# Designing a nanobody against a thioredoxin-like fold protein

The target is a thioredoxin-like fold domain-containing protein from a Gammaproteobacteria bacterium.

Target sequence: MRIKVEIFSAPNCNICGKAVDVLKKLCNEIGDEAGDQKITWRRVNVVEEIDLAVSLGIISTPSIVIDNKLVFSGLPSTSKLREVLLERLDNN

Starting nanobody (both chains numbered sequentially): QVQLVETGGGLVQPGGSLRLSCTASGFTFTIALMTWYRQAPGKQRELVAVILSSTGRTNYTDSVRGRFTISRDNTKNMVYLQMNSLKPEDTAVYYCNVNFQNSWGQGTQVTVSS

Structure prediction before any mutation:
């Protein structure tokens, strides 16, 4: 069972790069502990995926979508994001 | 510095129409993603419509689809929101935004009441 994480970004989004770095680091750390294929992630360019972004209720960038549901608008703390990811893995 | 000025709000009866305008500066308009949001009293700001200035591609939230039309004029750096068949539920302060940035104008009040 894999968790799919998508981070939505836009051009000229100053903090979107930081948000991607945080997510990448967390996915690597959790993969080392839980198995490499338990979490997949990708960066989504909102400009190229306008219809997807609207359908998911994206109102700002960065936004973090987990298993096709919007979970965070903005960049959460690293500890909060870790907590949510681990909770999702425990429920599988 | 990004500057956003919304105009065109007002008081209108249900079933009426209004056209909102957004003048935006401090960025390259022709490649921008322009959005309209609204915020009703006591509620969170919500997305209404989006337009990609380069192609004119648009999308809308379900609650306004078929009633609202977003458009732009690249020569004037303007974005518009044509609002038809207005309902009391559309009452809110309307804001435009660029590239989902956390930089907001004052907004323009739309009030739909009998």
């Amino acid at each position: 069972m894999r968790i799919k994480v998508e981070i939505f970004s836009a051009p000229n989004c100053n903090i979107c790069g930081k948000a991607v770095d945080v997510l990448k680091k967390l996915c690597n750390e959790i993969g080392d502990e839980a198995g490499d294929q338990k979490i997949t992630w990708r960066r989504v360019n909102v400009v190229e995926e306008i219809d997807l972004a609207v359908s998911l209720g994206i109102i700002s960038t960065p936004s973090i979508v987990i298993d096709n549901k919007l979970v965070f608008s903005g960049l959460p703390s690293t500890s909060k994001l870790r907590e949510v990811l681990l909770e999702r893995l425990d429920n599988n | 510095q990004v500057q956003l000025v919304e105009t065109g709000g007002g008081l209108v009866q249900p079933g009426g129409s209004l056209r909102l305008s957004c003048t935006a500066s401090g960025f390259t308009f022709t490649i921008a993603l322009m959005t309209w949001y609204r915020q009703a009293p006591g509620k969170q700001r919500e997305l209404v419509a989006v337009i990609l200035s380069s192609t004119g591609r648009t999308n809308y939230t379900d609650s306004v689809r078929g009633r609202f039309t977003i458009s732009r004029d690249n020569t004037k750096n303007m974005v518009y929101l044509q609002m038809n068949s207005l309902k009391p539920e559309d009452t809110a302060v309307y804001y435009c935004n660029v590239n989902f940035q956390n930089s907001w104008g004052q907004g323009t009040q739309v009030t739909v009441s009998s």

Every structure and outcome here is a computed prediction, and none has been measured.

## 1. A32E

True or false: A32E is predicted to boost the binder's affinity for the target. True, predicted affinity goes up.

In the binder's CDR1, Ala32 makes no lasting contact, while the longer Glu32 reaches target Pro11. The pose shifts, and binder Phe29 settles against target Asn12. The added reach toward this loop may explain the gain. A32E joins the working design.

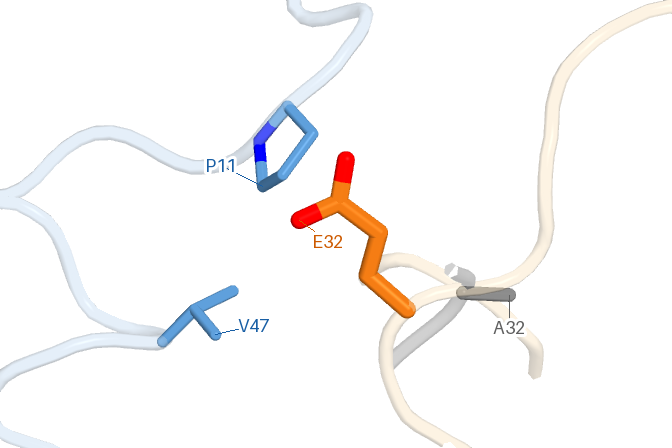
A32E near target Pro11 and Val47, with the old side chain gray, the new one orange and target residues blue. Dashes in these pictures mark polar contacts in a single prediction; the discussion ignores those that don't recur across predictions.

## 2. Q101M

Does Q101M bring stronger predicted binding than the working design? No, the two are about level.

In CDR3, Gln101 only grazes target Asn12, and Met101 only grazes target Ser60. Neighboring Phe100 gives up target Ala10 but gains Ile50 and a backbone hydrogen bond with Thr61, apparently an even trade. Gln101 stays.

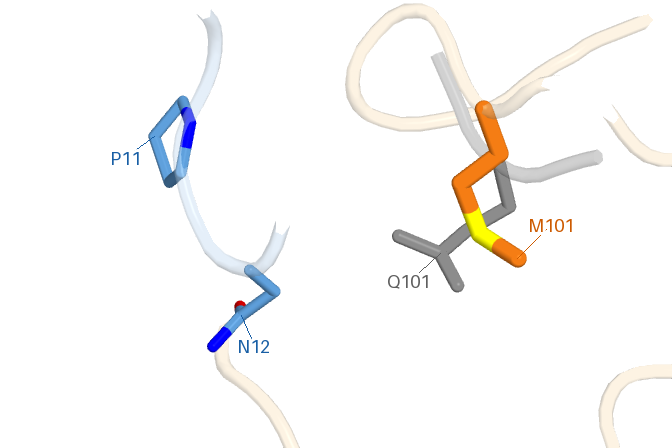
Q101M with target Pro11 and Asn12.

## 3. M34L

What is the net effect of M34L on modelled binding? Essentially none.

Neither hydrophobic side chain at this CDR1 position holds a contact with the target. Binder Phe100 loses target Ala10 at no evident cost. Met34 stays.

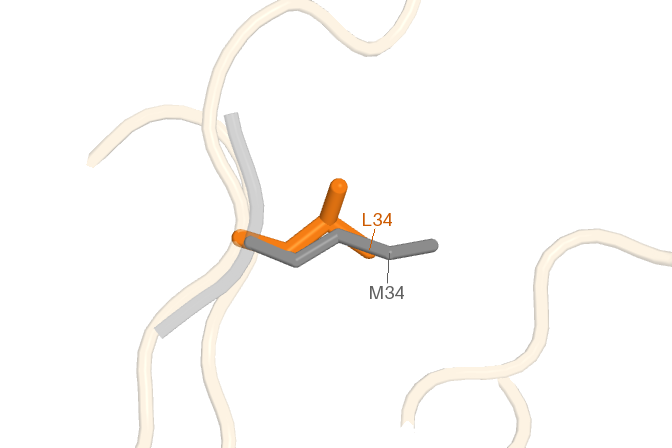
M34L, with no target residue close enough to show.

## 4. V50W

Up, down or flat: how does V50W move predicted binding? Flat.

Valine and tryptophan at this CDR2 position both rest against target Ile50. Binder Glu32 gains target Val47, and Leu33 and Phe100 reach target Ile50. However, binder Asn59 loses its hold on target Asp51 and Val54, and Phe100 leaves Ala10. The larger ring seems merely to redistribute contacts, and Val50 stays.

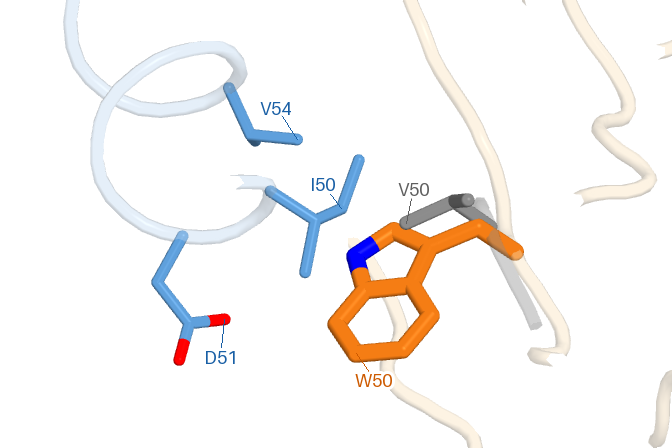
V50W with target Ile50, Asp51 and Val54.

## 5. F29Y

Is predicted binding worse or better with F29Y? Neither; it is about unchanged.

Both CDR1 rings lie against target Asn12, and tyrosine's hydroxyl adds no hydrogen bond to the target. Extra contacts from binder Leu33 and Phe100 bring no clear benefit. Phe29 stays.

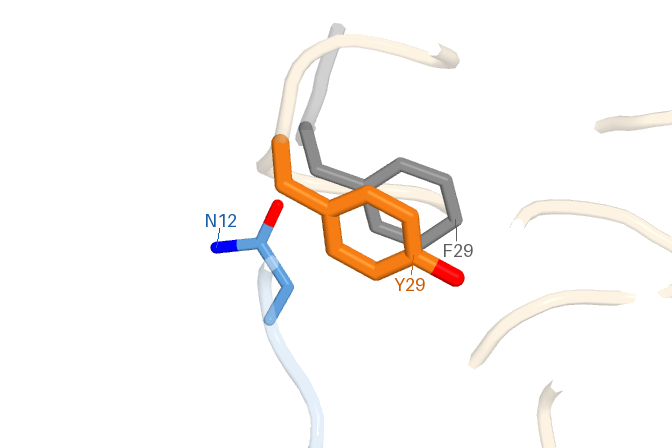
F29Y with target Asn12.

## 6. N99W

True or false: N99W raises computed affinity. False; it goes down.

Asn99 in CDR3 hydrogen-bonds to target Asn12, whereas Trp99 bonds through its backbone to target Thr61. Binder Leu33 gains target Ile50, but Glu32 loses Pro11 and Phe100 loses Ala10. A bulky, largely nonpolar group probably suits this loop poorly. The edit is dropped.

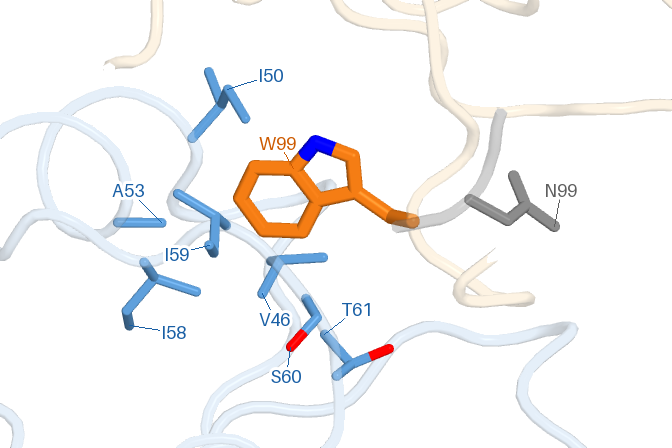
N99W, with the old binder overlaid on the new pose, near target Val46, Ile59, Ser60 and Thr61.

## 7. N59S

Does N59S strengthen modelled binding? No, it roughly matches the working design.

In CDR2, Ser59 keeps Asn59's hydrogen bond to target Asp51 and its contact with Val54, and also touches Ile50. Either small polar residue appears able to do the job. Asn59 stays.

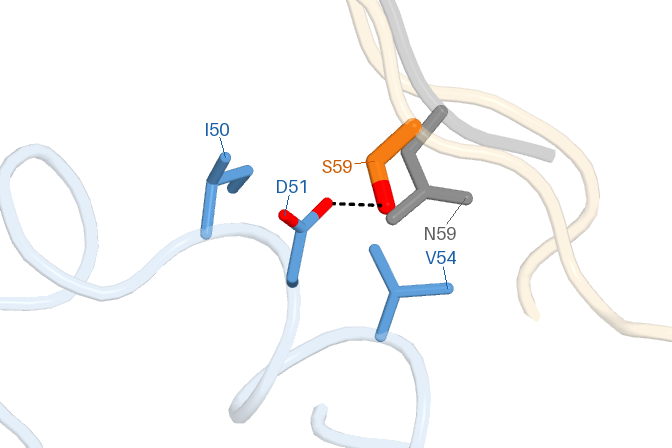
N59S with target Ile50, Asp51 and Val54.

## 8. L33I

What is the net predicted effect of L33I on binding? There is no real change.

Leu33 in CDR1 brushes target Val46 and Val47, and Ile33 sits more snugly against them. Binder Phe100 adds target Ile50, Ile58 and a backbone hydrogen bond with Thr61. More contacts evidently need not mean a better design, and the edit is set aside.

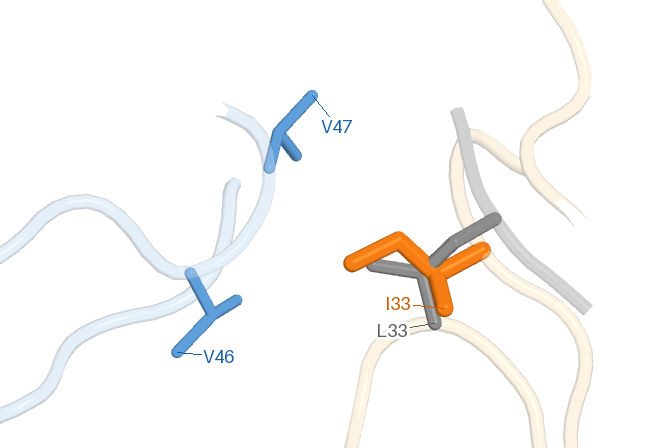
L33I with target Val46 and Val47.

## 9. T30V

Is computed binding up, down or flat with T30V? Flat.

This CDR1 edit swaps a hydroxyl for a methyl, and both residues only skim target Asn12. Binder Phe100 slips off target Ile59 without a clear penalty. Thr30 stays.

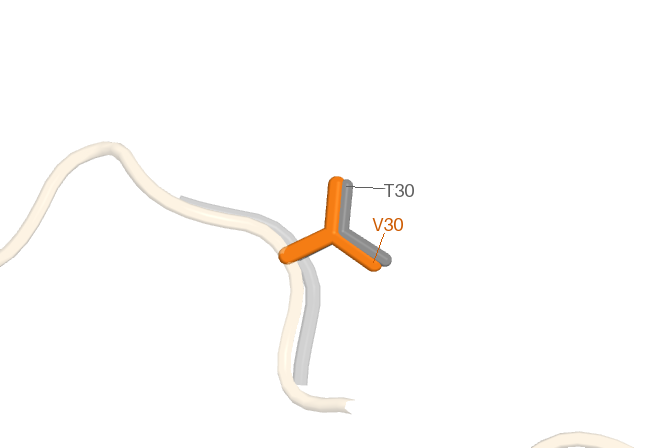
T30V, with no target residue in range to draw.

## 10. N99L

Is binding expected to be worse or better with N99L? Worse.

Leu99 touches target Asn12 but cannot make Asn99's side-chain hydrogen bond. As with tryptophan, binder Glu32 leaves target Pro11 and Phe100 leaves Ala10. New hydrophobic contacts with target Ile50 and Val54 do not compensate, which suggests that polarity matters at position 99. The edit is dropped.

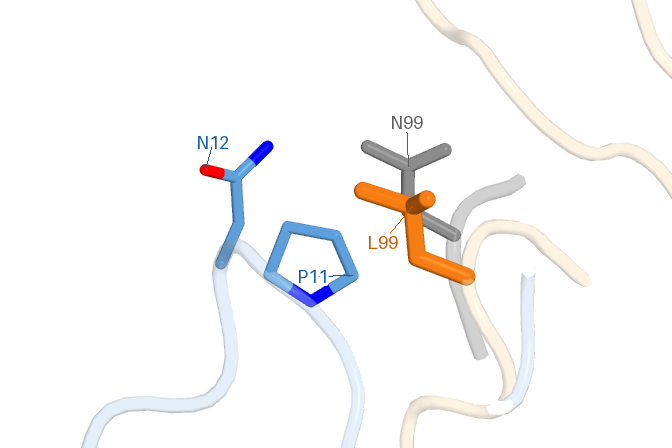
N99L with target Pro11 and Asn12.

## 11. N99H

True or false: N99H improves predicted affinity. False; it stays about level.

His99 trades the bond to target Asn12 for a hydrogen bond to the backbone of Pro11, and leans on that residue too. Binder Phe100 again loses target Ala10, but Glu32 keeps Pro11. Histidine probably escapes the penalty of leucine and tryptophan by remaining a polar partner for this loop. Asn99 stays.

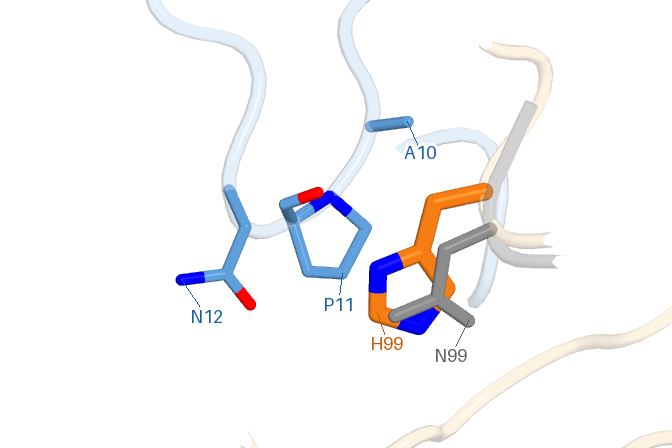
N99H with target Ala10, Pro11 and Asn12.

## 12. L52N

Does L52N give tighter modelled binding? No, it is much the same.

Leu52 in CDR2 rests on target Ile50, while the polar Asn52 only brushes Val47 and Ile50. Binder Glu32 and Leu33 pick up target Val47, perhaps offsetting this and Phe100's loss of Ile59. Leu52 stays.

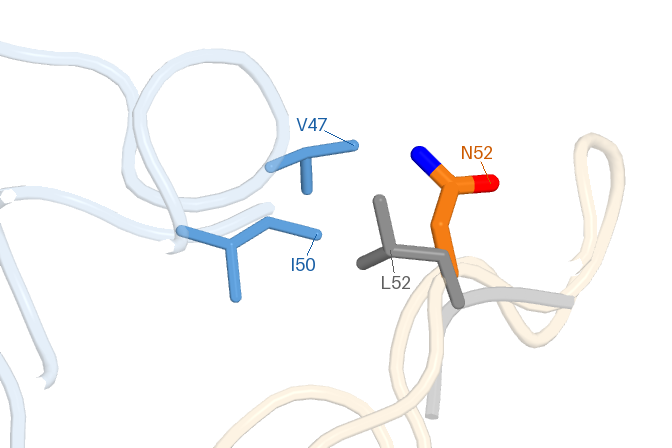
L52N with target Val47 and Ile50.

## 13. T30I

What net effect does T30I have on computed binding? None to speak of.

Ile30 lacks even Thr30's faint contact with target Asn12. Like valine, it suggests that this CDR1 position contributes little. Thr30 stays.

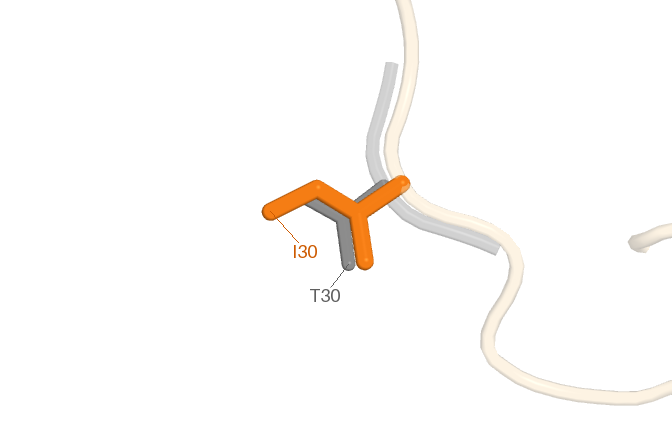
T30I, with no target residue near enough to appear.

## 14. T55G

Up, down or flat: where does T55G take predicted binding? Up, by a large margin.

Neither Thr55 nor Gly55 in CDR2 makes steady contact with the target, yet the pose shifts. Binder Leu33 meets target Pro11, Val50 meets Val47, and framework Leu47 moves from target Val54 to Ile50. Binder Phe29 and Glu32 release target Asn12 and Pro11, respectively.

Glycine allows backbone angles that threonine disfavors, so it may let CDR2 adopt a better shape, though the contacts alone do not explain the gain. The working design becomes A32E/T55G.

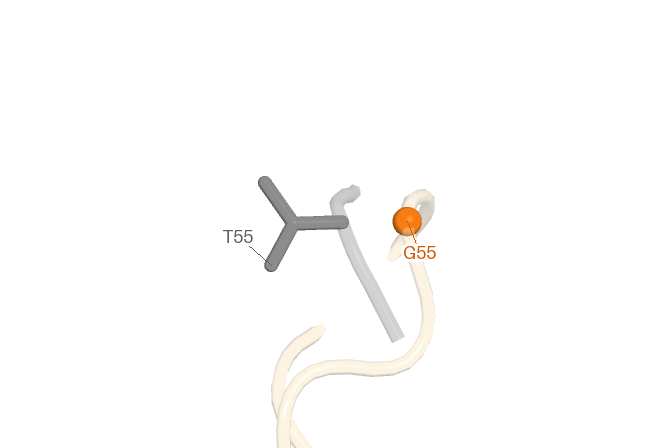
T55G, with the old binder overlaid on the new pose and no target residue close enough to draw.

## 15. L33E

Is modelled binding worse or better with L33E? Better.

Leu33 now lies against target Pro11, whereas Glu33 only lightly touches Ala10, Pro11, Asn12 and Val47. Its binder neighbor Glu32 gains target Asn12. A polar residue may suit the edge of this loop, but no new hydrogen bond or salt bridge accounts for the result. L33E is carried forward.

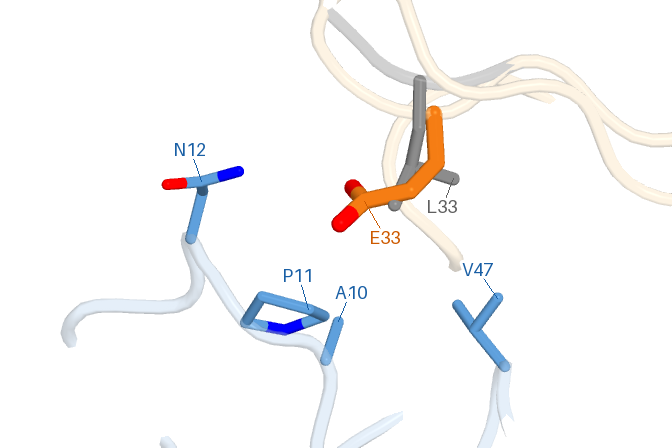
L33E with target Ala10, Pro11, Asn12 and Val47.

## 16. N99F

True or false: N99F is expected to increase affinity. False; predicted affinity falls sharply.

Asn99 by now only grazes target Thr61, yet with Phe99 the complex cannot be modelled reliably, so no contacts can explain the loss. The result does fit the earlier penalties for hydrophobic residues here. Asn99 stays.

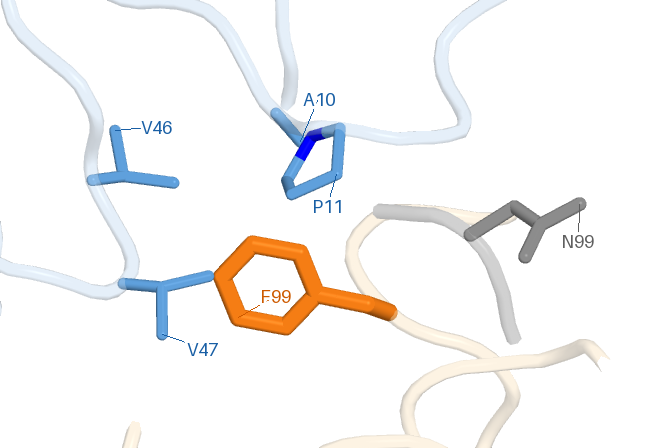
N99F with target Ala10, Pro11, Val46 and Val47.

## The resulting design

The best design overall is A32E/L33E/T55G, predicted to bind far better than the start and with a confidently modelled interface.

Its sequence: QVQLVETGGGLVQPGGSLRLSCTASGFTFTIEEMTWYRQAPGKQRELVAVILSSGGRTNYTDSVRGRFTISRDNTKNMVYLQMNSLKPEDTAVYYCNVNFQNSWGQGTQVTVSS

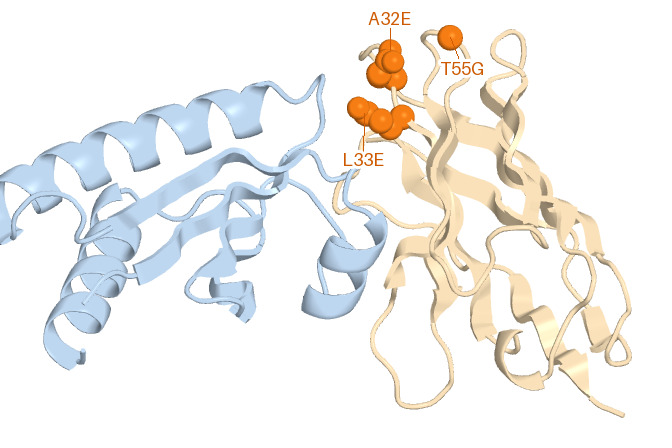
The final complex, with the target pale blue, the binder pale orange and the changed side chains as orange spheres.

## What this target wants

The predictions favor hydrophobic cover for the target's nonpolar surface. Binder Phe100 spans target Ala10, Val46, Val47, Ser60 and Thr61, and makes a backbone hydrogen bond with the last. Binder Val50 and Leu52 cover target Val47, while binder Leu47 and Thr61 meet Ile50 in the target's helix.

Polar groups secure the surroundings. Binder Tyr37, Gln44 and Asn59 hydrogen-bond to the backbones of target Ile59, Gly57 and Val47, respectively. Binder Arg65 forms a salt bridge with target Asp51, which binder Asp62 also contacts despite their like charges. Many of these positions, Phe100 included, were never edited, so their roles are inferred from the modelled structure.

Among the edits, the predictions favor glutamates at binder positions 32 and 33, beside target Pro11 and Asn12, and above all glycine at 55. They favor a polar residue at 99, either asparagine or, in the earlier pose, histidine. Leucine, tryptophan and phenylalanine are best avoided there, and adding hydrophobic bulk at 30 or 50 brings no predicted gain.